Interviewer: What is the target, and where does the binder sit?

Designer: It is aryl-sulfate sulfotransferase from Edwardsiella tarda, possibly just one domain of it. A 91-residue minibinder lies against a mostly helical site, where hydrophobic patches are bordered by charged residues. Every structure and outcome here is a computed prediction, and none is an experimental measurement.

Interviewer: The target sequence is: MCTVFSGQNPFNYTSSARSVRICGHVTSIRLENKFWQILESLAISQNKTLGQFISKLYMEALDNNIDMKNFSSLLRCSCLIHLENRVDQVNAA

The starting binder is: QRKKDIKRIARFAQKIYEQNKDDPEFIEIAILLYRFAIEELIEDYFSPKEQEKLYKELDKIFEDFDNNPKISEKELLSRVTKLYNKVLNLH

Folding the sequences together gives this model.
Amino acid sequence: MCTVFSGQNPFNYTSSARSVRICGHVTSIRLENKFWQILESLAISQNKTLGQFISKLYMEALDNNIDMKNFSSLLRCSCLIHLENRVDQVNAA
Amino acid sequence: QRKKDIKRIARFAQKIYEQNKDDPEFIEIAILLYRFAIEELIEDYFSPKEQEKLYKELDKIFEDFDNNPKISEKELLSRVTKLYNKVLNLH
């Protein structure tokens, strides 16, 4: 599949499973590569490693009784909220 | 109420695309947000048999993009947006 990456960015739409250390346990999370990039940027902005940032979100989800099968959707929503805030700040200025 | 929240995702995707039409990053984000909205509609409003059919339609759009370098990201967005509107109108 050499053409998968030629001149286009199909990688950003493809999901990758990453092993992430969450609260002392290694967990596999599948998420689109573009969203991984956004989450990494969010973690850096909060002076956290990606694992620390995701662990924080995981603990918040547990405190609110959110099912782990929905955790990837929670991560996508976190990215969306960040993007909404960034766009709204630019437009309001 | 859930449908209203899903529509918010799609409206934001359209907004960022319209405000940033020449920025590949925002085109890519809009594509991903429209796909997210489609998946949420499929999961919430359709029977398992209908879900299987709609997921095949969605997967086909991205398979075609992966297999045909002539399909631009703007064309991909157009195809994803068309599917979103179709799925929204089916319930």

How do they meet?

Designer: Binder helix 1 runs along target L80, L83, E84 and V87. Helix 2 crosses target K34 and F35, and helices 2, 3 and 4 surround target Y13.

Interviewer: The first candidate combines binder mutations I9L, E28F and I31W. How does it fare?

Designer: It scores below the start, which remains the working design. Originally, I9 rests against target L80, E28 hydrogen-bonds to target N9 and N12, and both E28 and I31 touch target Y13. The candidate cannot be placed reliably, and no single mutation can be blamed.

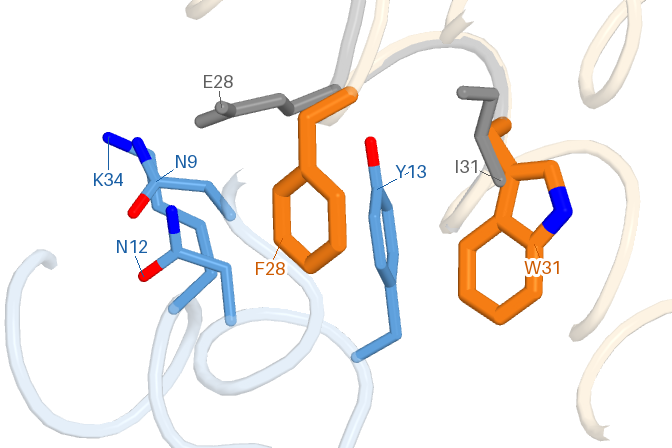
E28F and I31W overlaid on the earlier pose near target N9, N12, Y13 and K34, with old side chains gray, new ones orange and target residues blue. Here and below, any dashes link polar atoms that lie close in one sampled model; some don't hold up in repeat predictions, and the text doesn't count them.

Interviewer: What about F62L in helix 3?

Designer: The calculation disfavors it, so F62 stays. The phenylalanine lies against target Y13, while the leucine version has an uncertain position on the target. An aromatic ring probably supports that tyrosine better than a smaller, branched side chain.

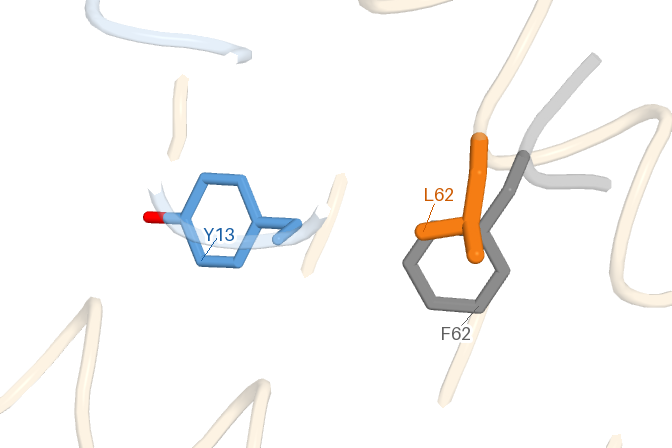
F62L beside target Y13.

Interviewer: And Q1M, at the binder's amino terminus?

Designer: It is predicted to be helpful and enters the working design. Glutamine has no consistent partner, and methionine only grazes target C77. So faint a contact does not really explain the gain.

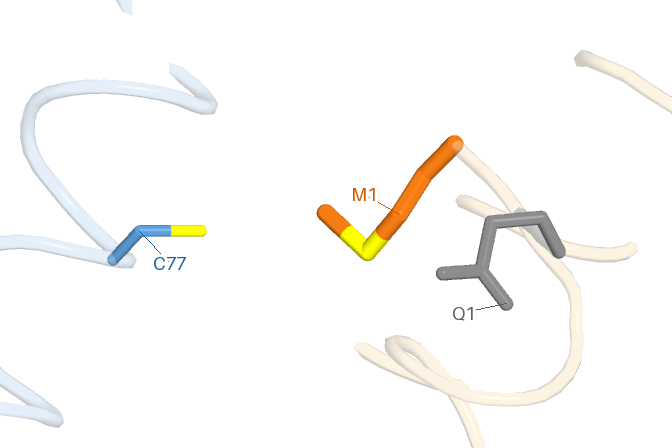
Q1M near target C77, with the old binder overlaid on the new pose.

Interviewer: What does R35K do in helix 2?

Designer: It is predicted to stabilize the complex and is kept. Arginine makes a salt bridge with target E32 and a hydrogen bond to the backbone of target Y13. Lysine retains only the bridge, which suggests that charge is the important part, though the contacts leave its advantage unexplained.

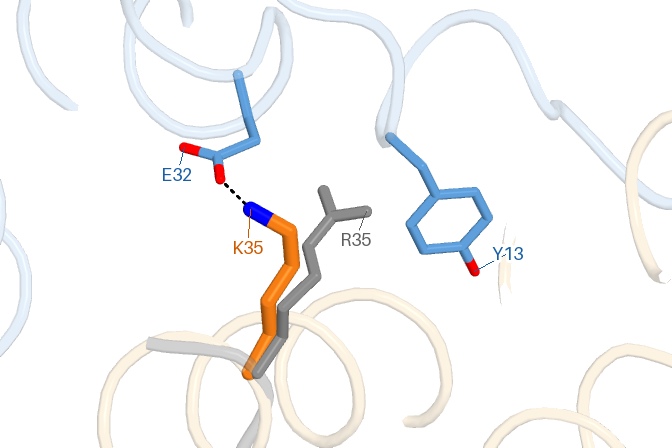
R35K with target Y13 and E32.

Interviewer: How does I31W do by itself?

Designer: It scores below the working design and is dropped. Both side chains touch target Y13, but with tryptophan, binder E28 and E73 lose their contacts with that tyrosine, while binder D66 gains a hydrogen bond to it. The bulky ring seems to disturb the arrangement around Y13.

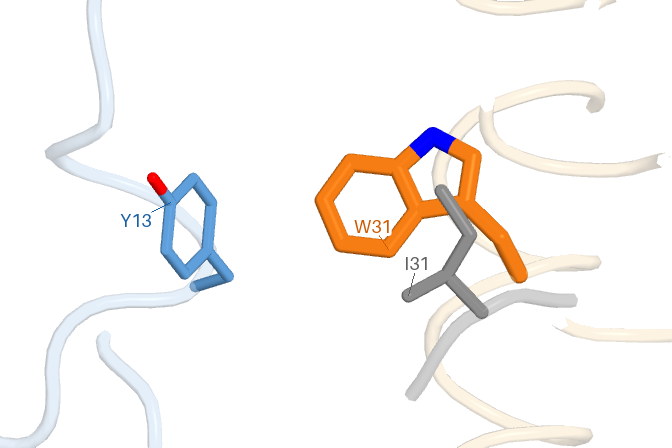
I31W next to target Y13.

Interviewer: And E28A, a turn earlier on that helix?

Designer: The calculation favors it, so it is carried forward. Alanine gives up glutamate's hydrogen bond to target N12 but still meets target Y13. Perhaps a small, neutral residue avoids the cost of partly burying a charge.

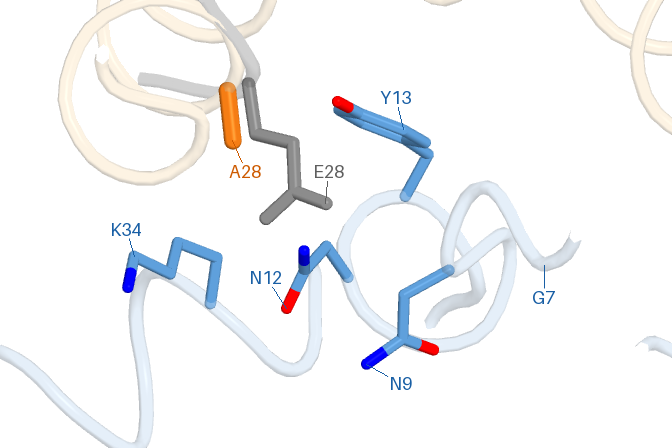
E28A among target N9, N12, Y13 and K34.

Interviewer: What happens with E25Y?

Designer: It is predicted to be harmful, and E25 stays. This helix 2 glutamate forms a salt bridge with target K34. Tyrosine merely leans on that lysine, and binder I29 loses touch with it. Packing appears to be a poor substitute for the charge pair.

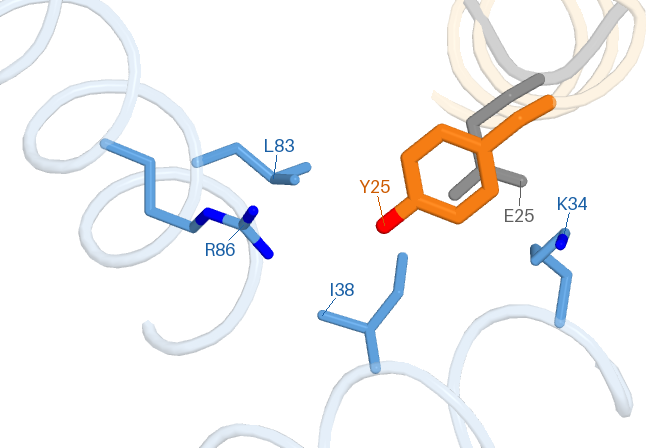
E25Y with target K34, I38, L83 and R86.

Interviewer: How about L32F, in the middle of helix 2?

Designer: It scores far below the working design and is discarded. Leucine nestles among target Y13, E32, K34 and F35, whereas phenylalanine yields no dependable arrangement of the complex. Both are hydrophobic, so the likely problem is fitting a larger, rigid ring into that space.

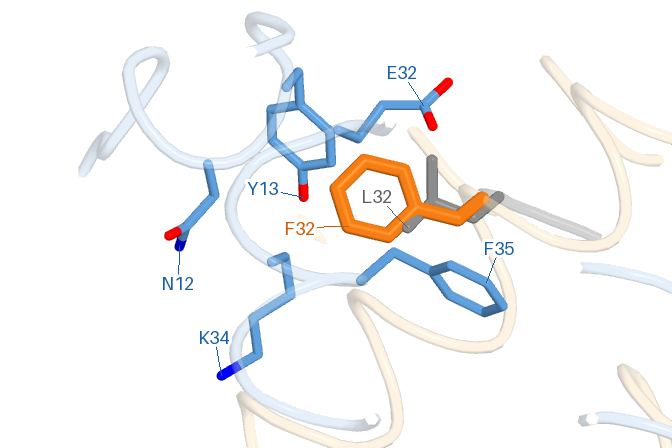
L32F amid target Y13, E32, K34 and F35.

Interviewer: Back at binder position 35, what does K35Q do?

Designer: It is predicted to destabilize the complex greatly, so lysine remains. Neutral glutamine cannot form the salt bridge with target E32, and the binder's placement becomes uncertain. Since arginine and lysine both make that bridge, a positive charge seems necessary here.

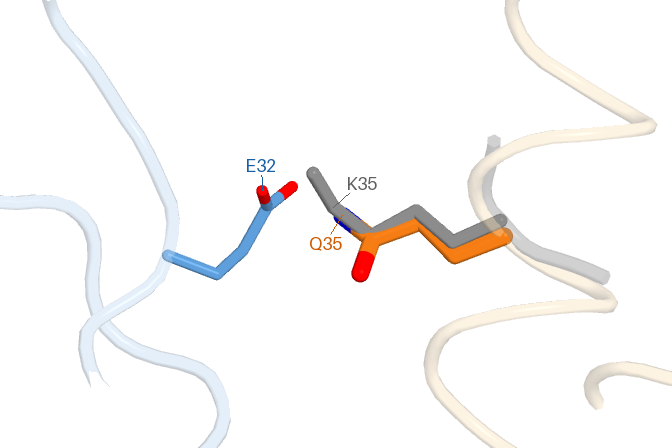
K35Q opposite target E32.

Interviewer: What about F65Y in helix 3?

Designer: It scores above the working design and is adopted. The ring still sits against target Q8, P10 and Y13, and the residue now hydrogen-bonds to Q8 through backbone and to the backbone of target N9. Binder N68, I71 and E73 also gain hydrogen bonds to this target loop. The added hydroxyl plausibly helps secure the loop without sacrificing aromatic packing.

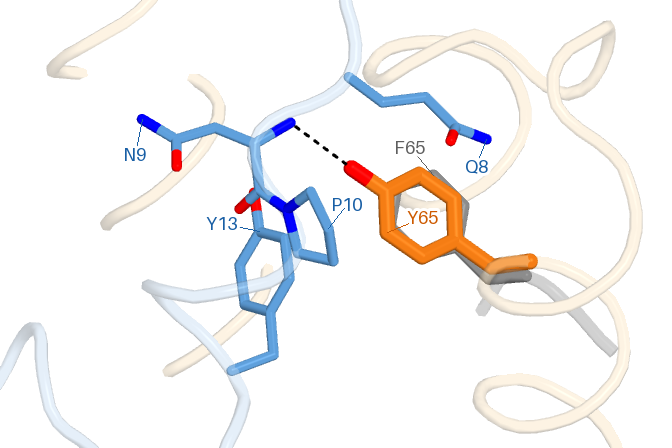
F65Y with target Q8, N9, P10 and Y13.

Interviewer: And the same exchange in helix 1, F12Y?

Designer: The calculation strongly disfavors it, and it is left out. Phenylalanine covers target L80, L83, E84 and V87. Tyrosine adds a hydrogen bond to the backbone of L83 but loses V87. Accommodating a hydroxyl may shift the ring unfavorably on this largely nonpolar patch.

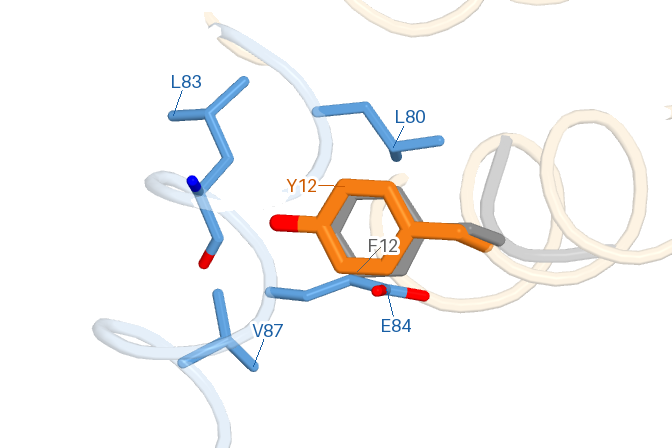
F12Y against target L80, L83, E84 and V87.

Interviewer: How do A28L, F36W and E40V fare together in helix 2?

Designer: They are predicted to be very harmful as a set, and none is kept. Leucine contacts target N12 and K34 where alanine meets target Y13, and valine forfeits glutamate's hydrogen bond to target S73. Tryptophan keeps phenylalanine's target partners, S73, R76 and C77. Binder Y65 also lets go of target Q8. Crowding at position 28 or the lost polar contact could be responsible, but this candidate cannot separate them.

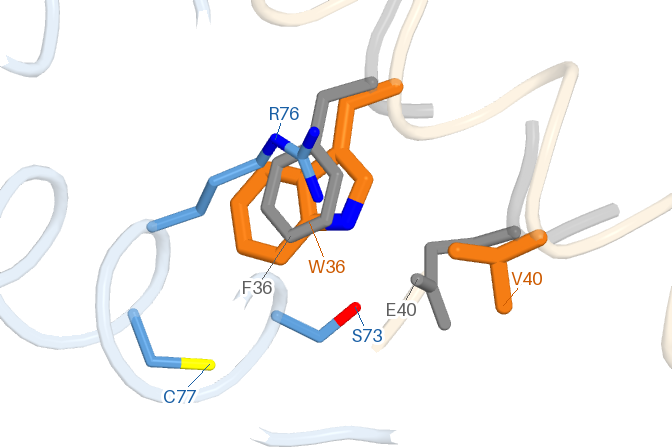
F36W and E40V near target S73, R76 and C77.

Interviewer: What about F12V, F26E and I31T?

Designer: That combination is predicted to stabilize the complex, and all three join the working design. Valine retains target L80, L83 and E84, while binder K15 now lies against target V87. At position 26, where phenylalanine has no regular partner, glutamate forms a salt bridge with target R86. Threonine preserves isoleucine's contact with target Y13. The new bridge or a closer fit of helix 1 may help, but no mutation can take the credit alone.

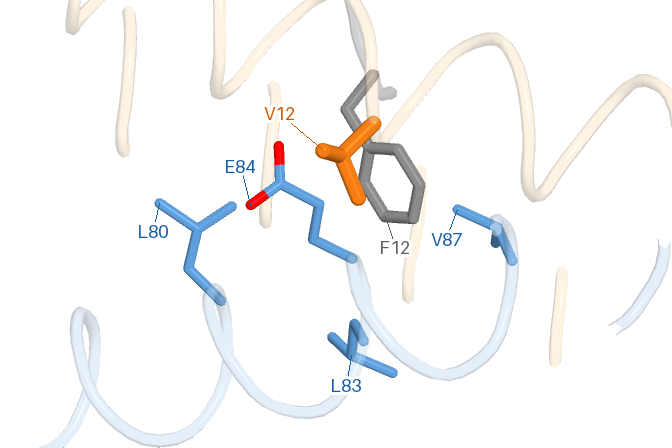
F12V with target L80, L83, E84 and V87.

Interviewer: And a candidate carrying I9F, Q19S and Y65S?

Designer: It scores far below the working design and is set aside. In helix 1, F9 reaches beyond target L80 to R76 and C77, while S19 trades contacts with target V87 and V90 for a hydrogen bond to target N91. S65 bonds to target Q8 but loses the ring's packing against Q8, P10 and Y13, along with the bond to N9. Removing that ring is a plausible cause, though the other mutations may contribute.

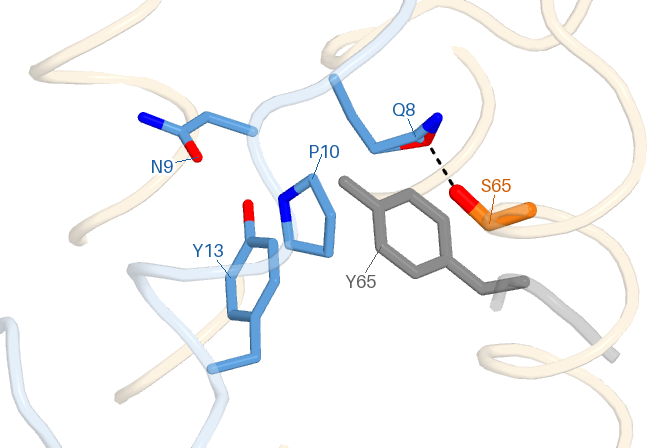
Y65S beside target Q8, N9, P10 and Y13.

Interviewer: What comes of K15R, F36W and D66K?

Designer: Together they are predicted to be harmless but no better, so the working design stands. Arginine keeps lysine's contact with target V87 and its salt bridge with target D88, adding a hydrogen bond to the V87 backbone. Tryptophan extends to target L80. Binder position 66 only brushes target P10 with either charge.

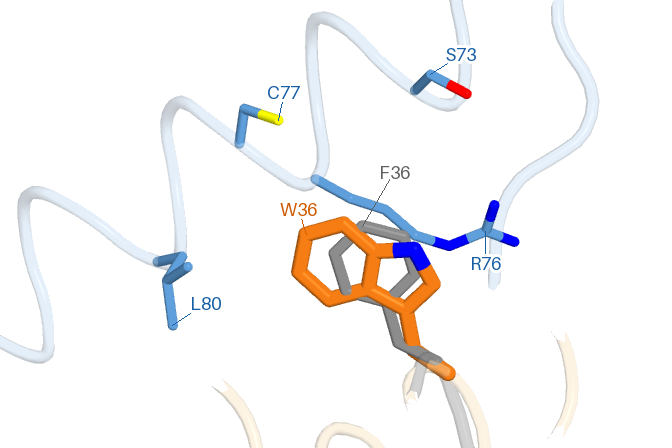
F36W from the combined candidate, with target S73, R76, C77 and L80.

Interviewer: How does E26Q compare?

Designer: It scores about level, and E26 is retained. The salt bridge with target R86 becomes a hydrogen bond, suggesting that a neutral polar partner serves this arginine about as well as a charged one.

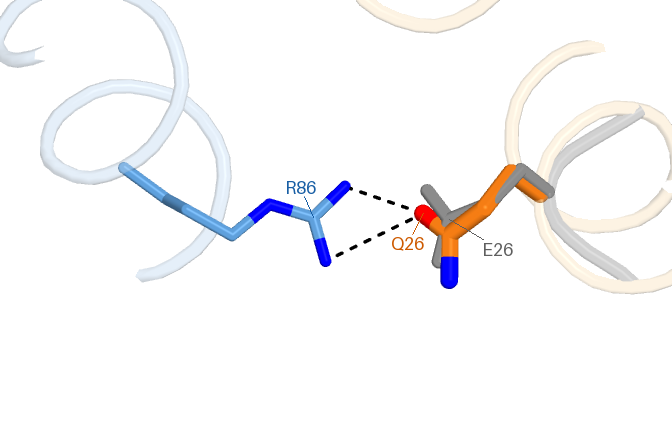
E26Q facing target R86.

Interviewer: And F36W on its own?

Designer: The calculation neither favors nor disfavors it, so phenylalanine stays. Both rings rest on target R76 and C77, and tryptophan's extra contact with target L80 brings no evident benefit. This tolerance suggests that the large drop with A28L, F36W and E40V owes more to the other two mutations, although the surrounding design differs.

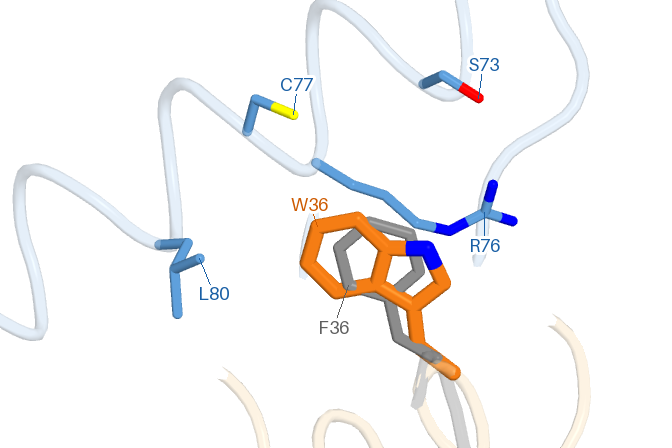
F36W alone, near target S73, R76, C77 and L80.

Interviewer: What does R8K do in helix 1?

Designer: Predicted stability is about unchanged, and R8 remains. Lysine preserves the salt bridge with target E84 and also packs against it, while binder K15 loses its bridge with target D88. Either positive residue appears adequate.

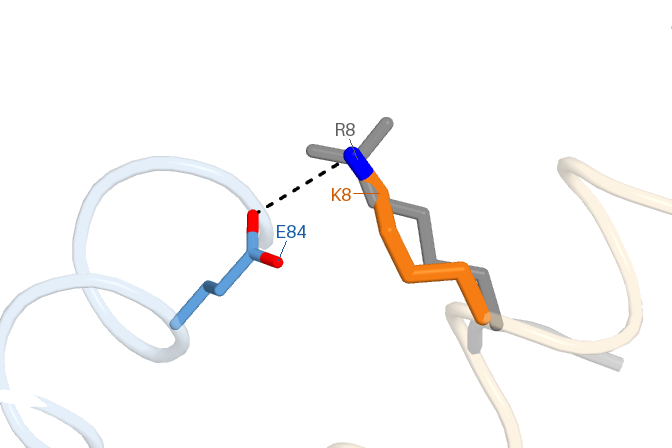
R8K beside target E84.

Interviewer: Which design comes out best overall?

Designer: The one carrying Q1M, F12V, F26E, A28 from E28A, I31T, R35K and F65Y. It scores far above the start, and its interface is predicted with confidence. Its sequence is: MRKKDIKRIARVAQKIYEQNKDDPEEIAIATLLYKFAIEELIEDYFSPKEQEKLYKELDKIFEDYDNNPKISEKELLSRVTKLYNKVLNLH

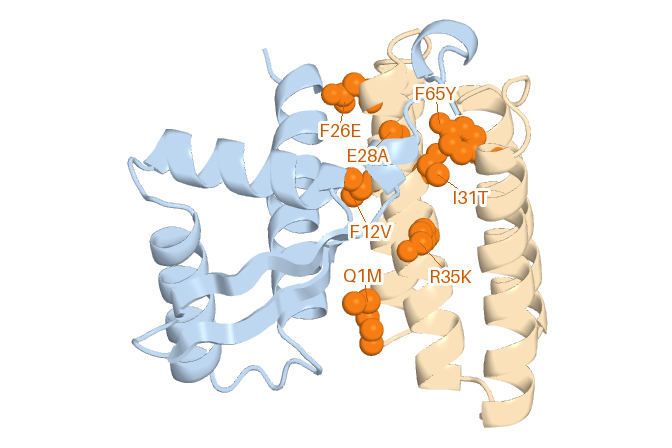
The whole final complex, with the target pale blue, the binder pale orange and side chains that differ from the start as orange spheres.

Interviewer: What does this target want from a binder?

Designer: The predictions favor a close enclosure of target Y13, built from leucine at binder position 32, phenylalanine at 62, alanine at 28 and a modest side chain such as threonine or isoleucine at 31. Tyrosine at 65 adds both packing and hydrogen bonds to the neighboring target loop.

They also favor complementary charges, especially lysine at binder position 35 for target E32, and glutamate at 25 for target K34. Binder position 8 accepts arginine or lysine, 26 accepts glutamate or glutamine, and 36 accepts phenylalanine or tryptophan. A nonpolar residue at 12 suits the patch around target L80 and L83.

The predictions argue against putting tryptophan at binder position 31, tyrosine at 25 or leucine at 62, and most strongly against tyrosine at 12, phenylalanine at 32 or losing the positive charge at 35.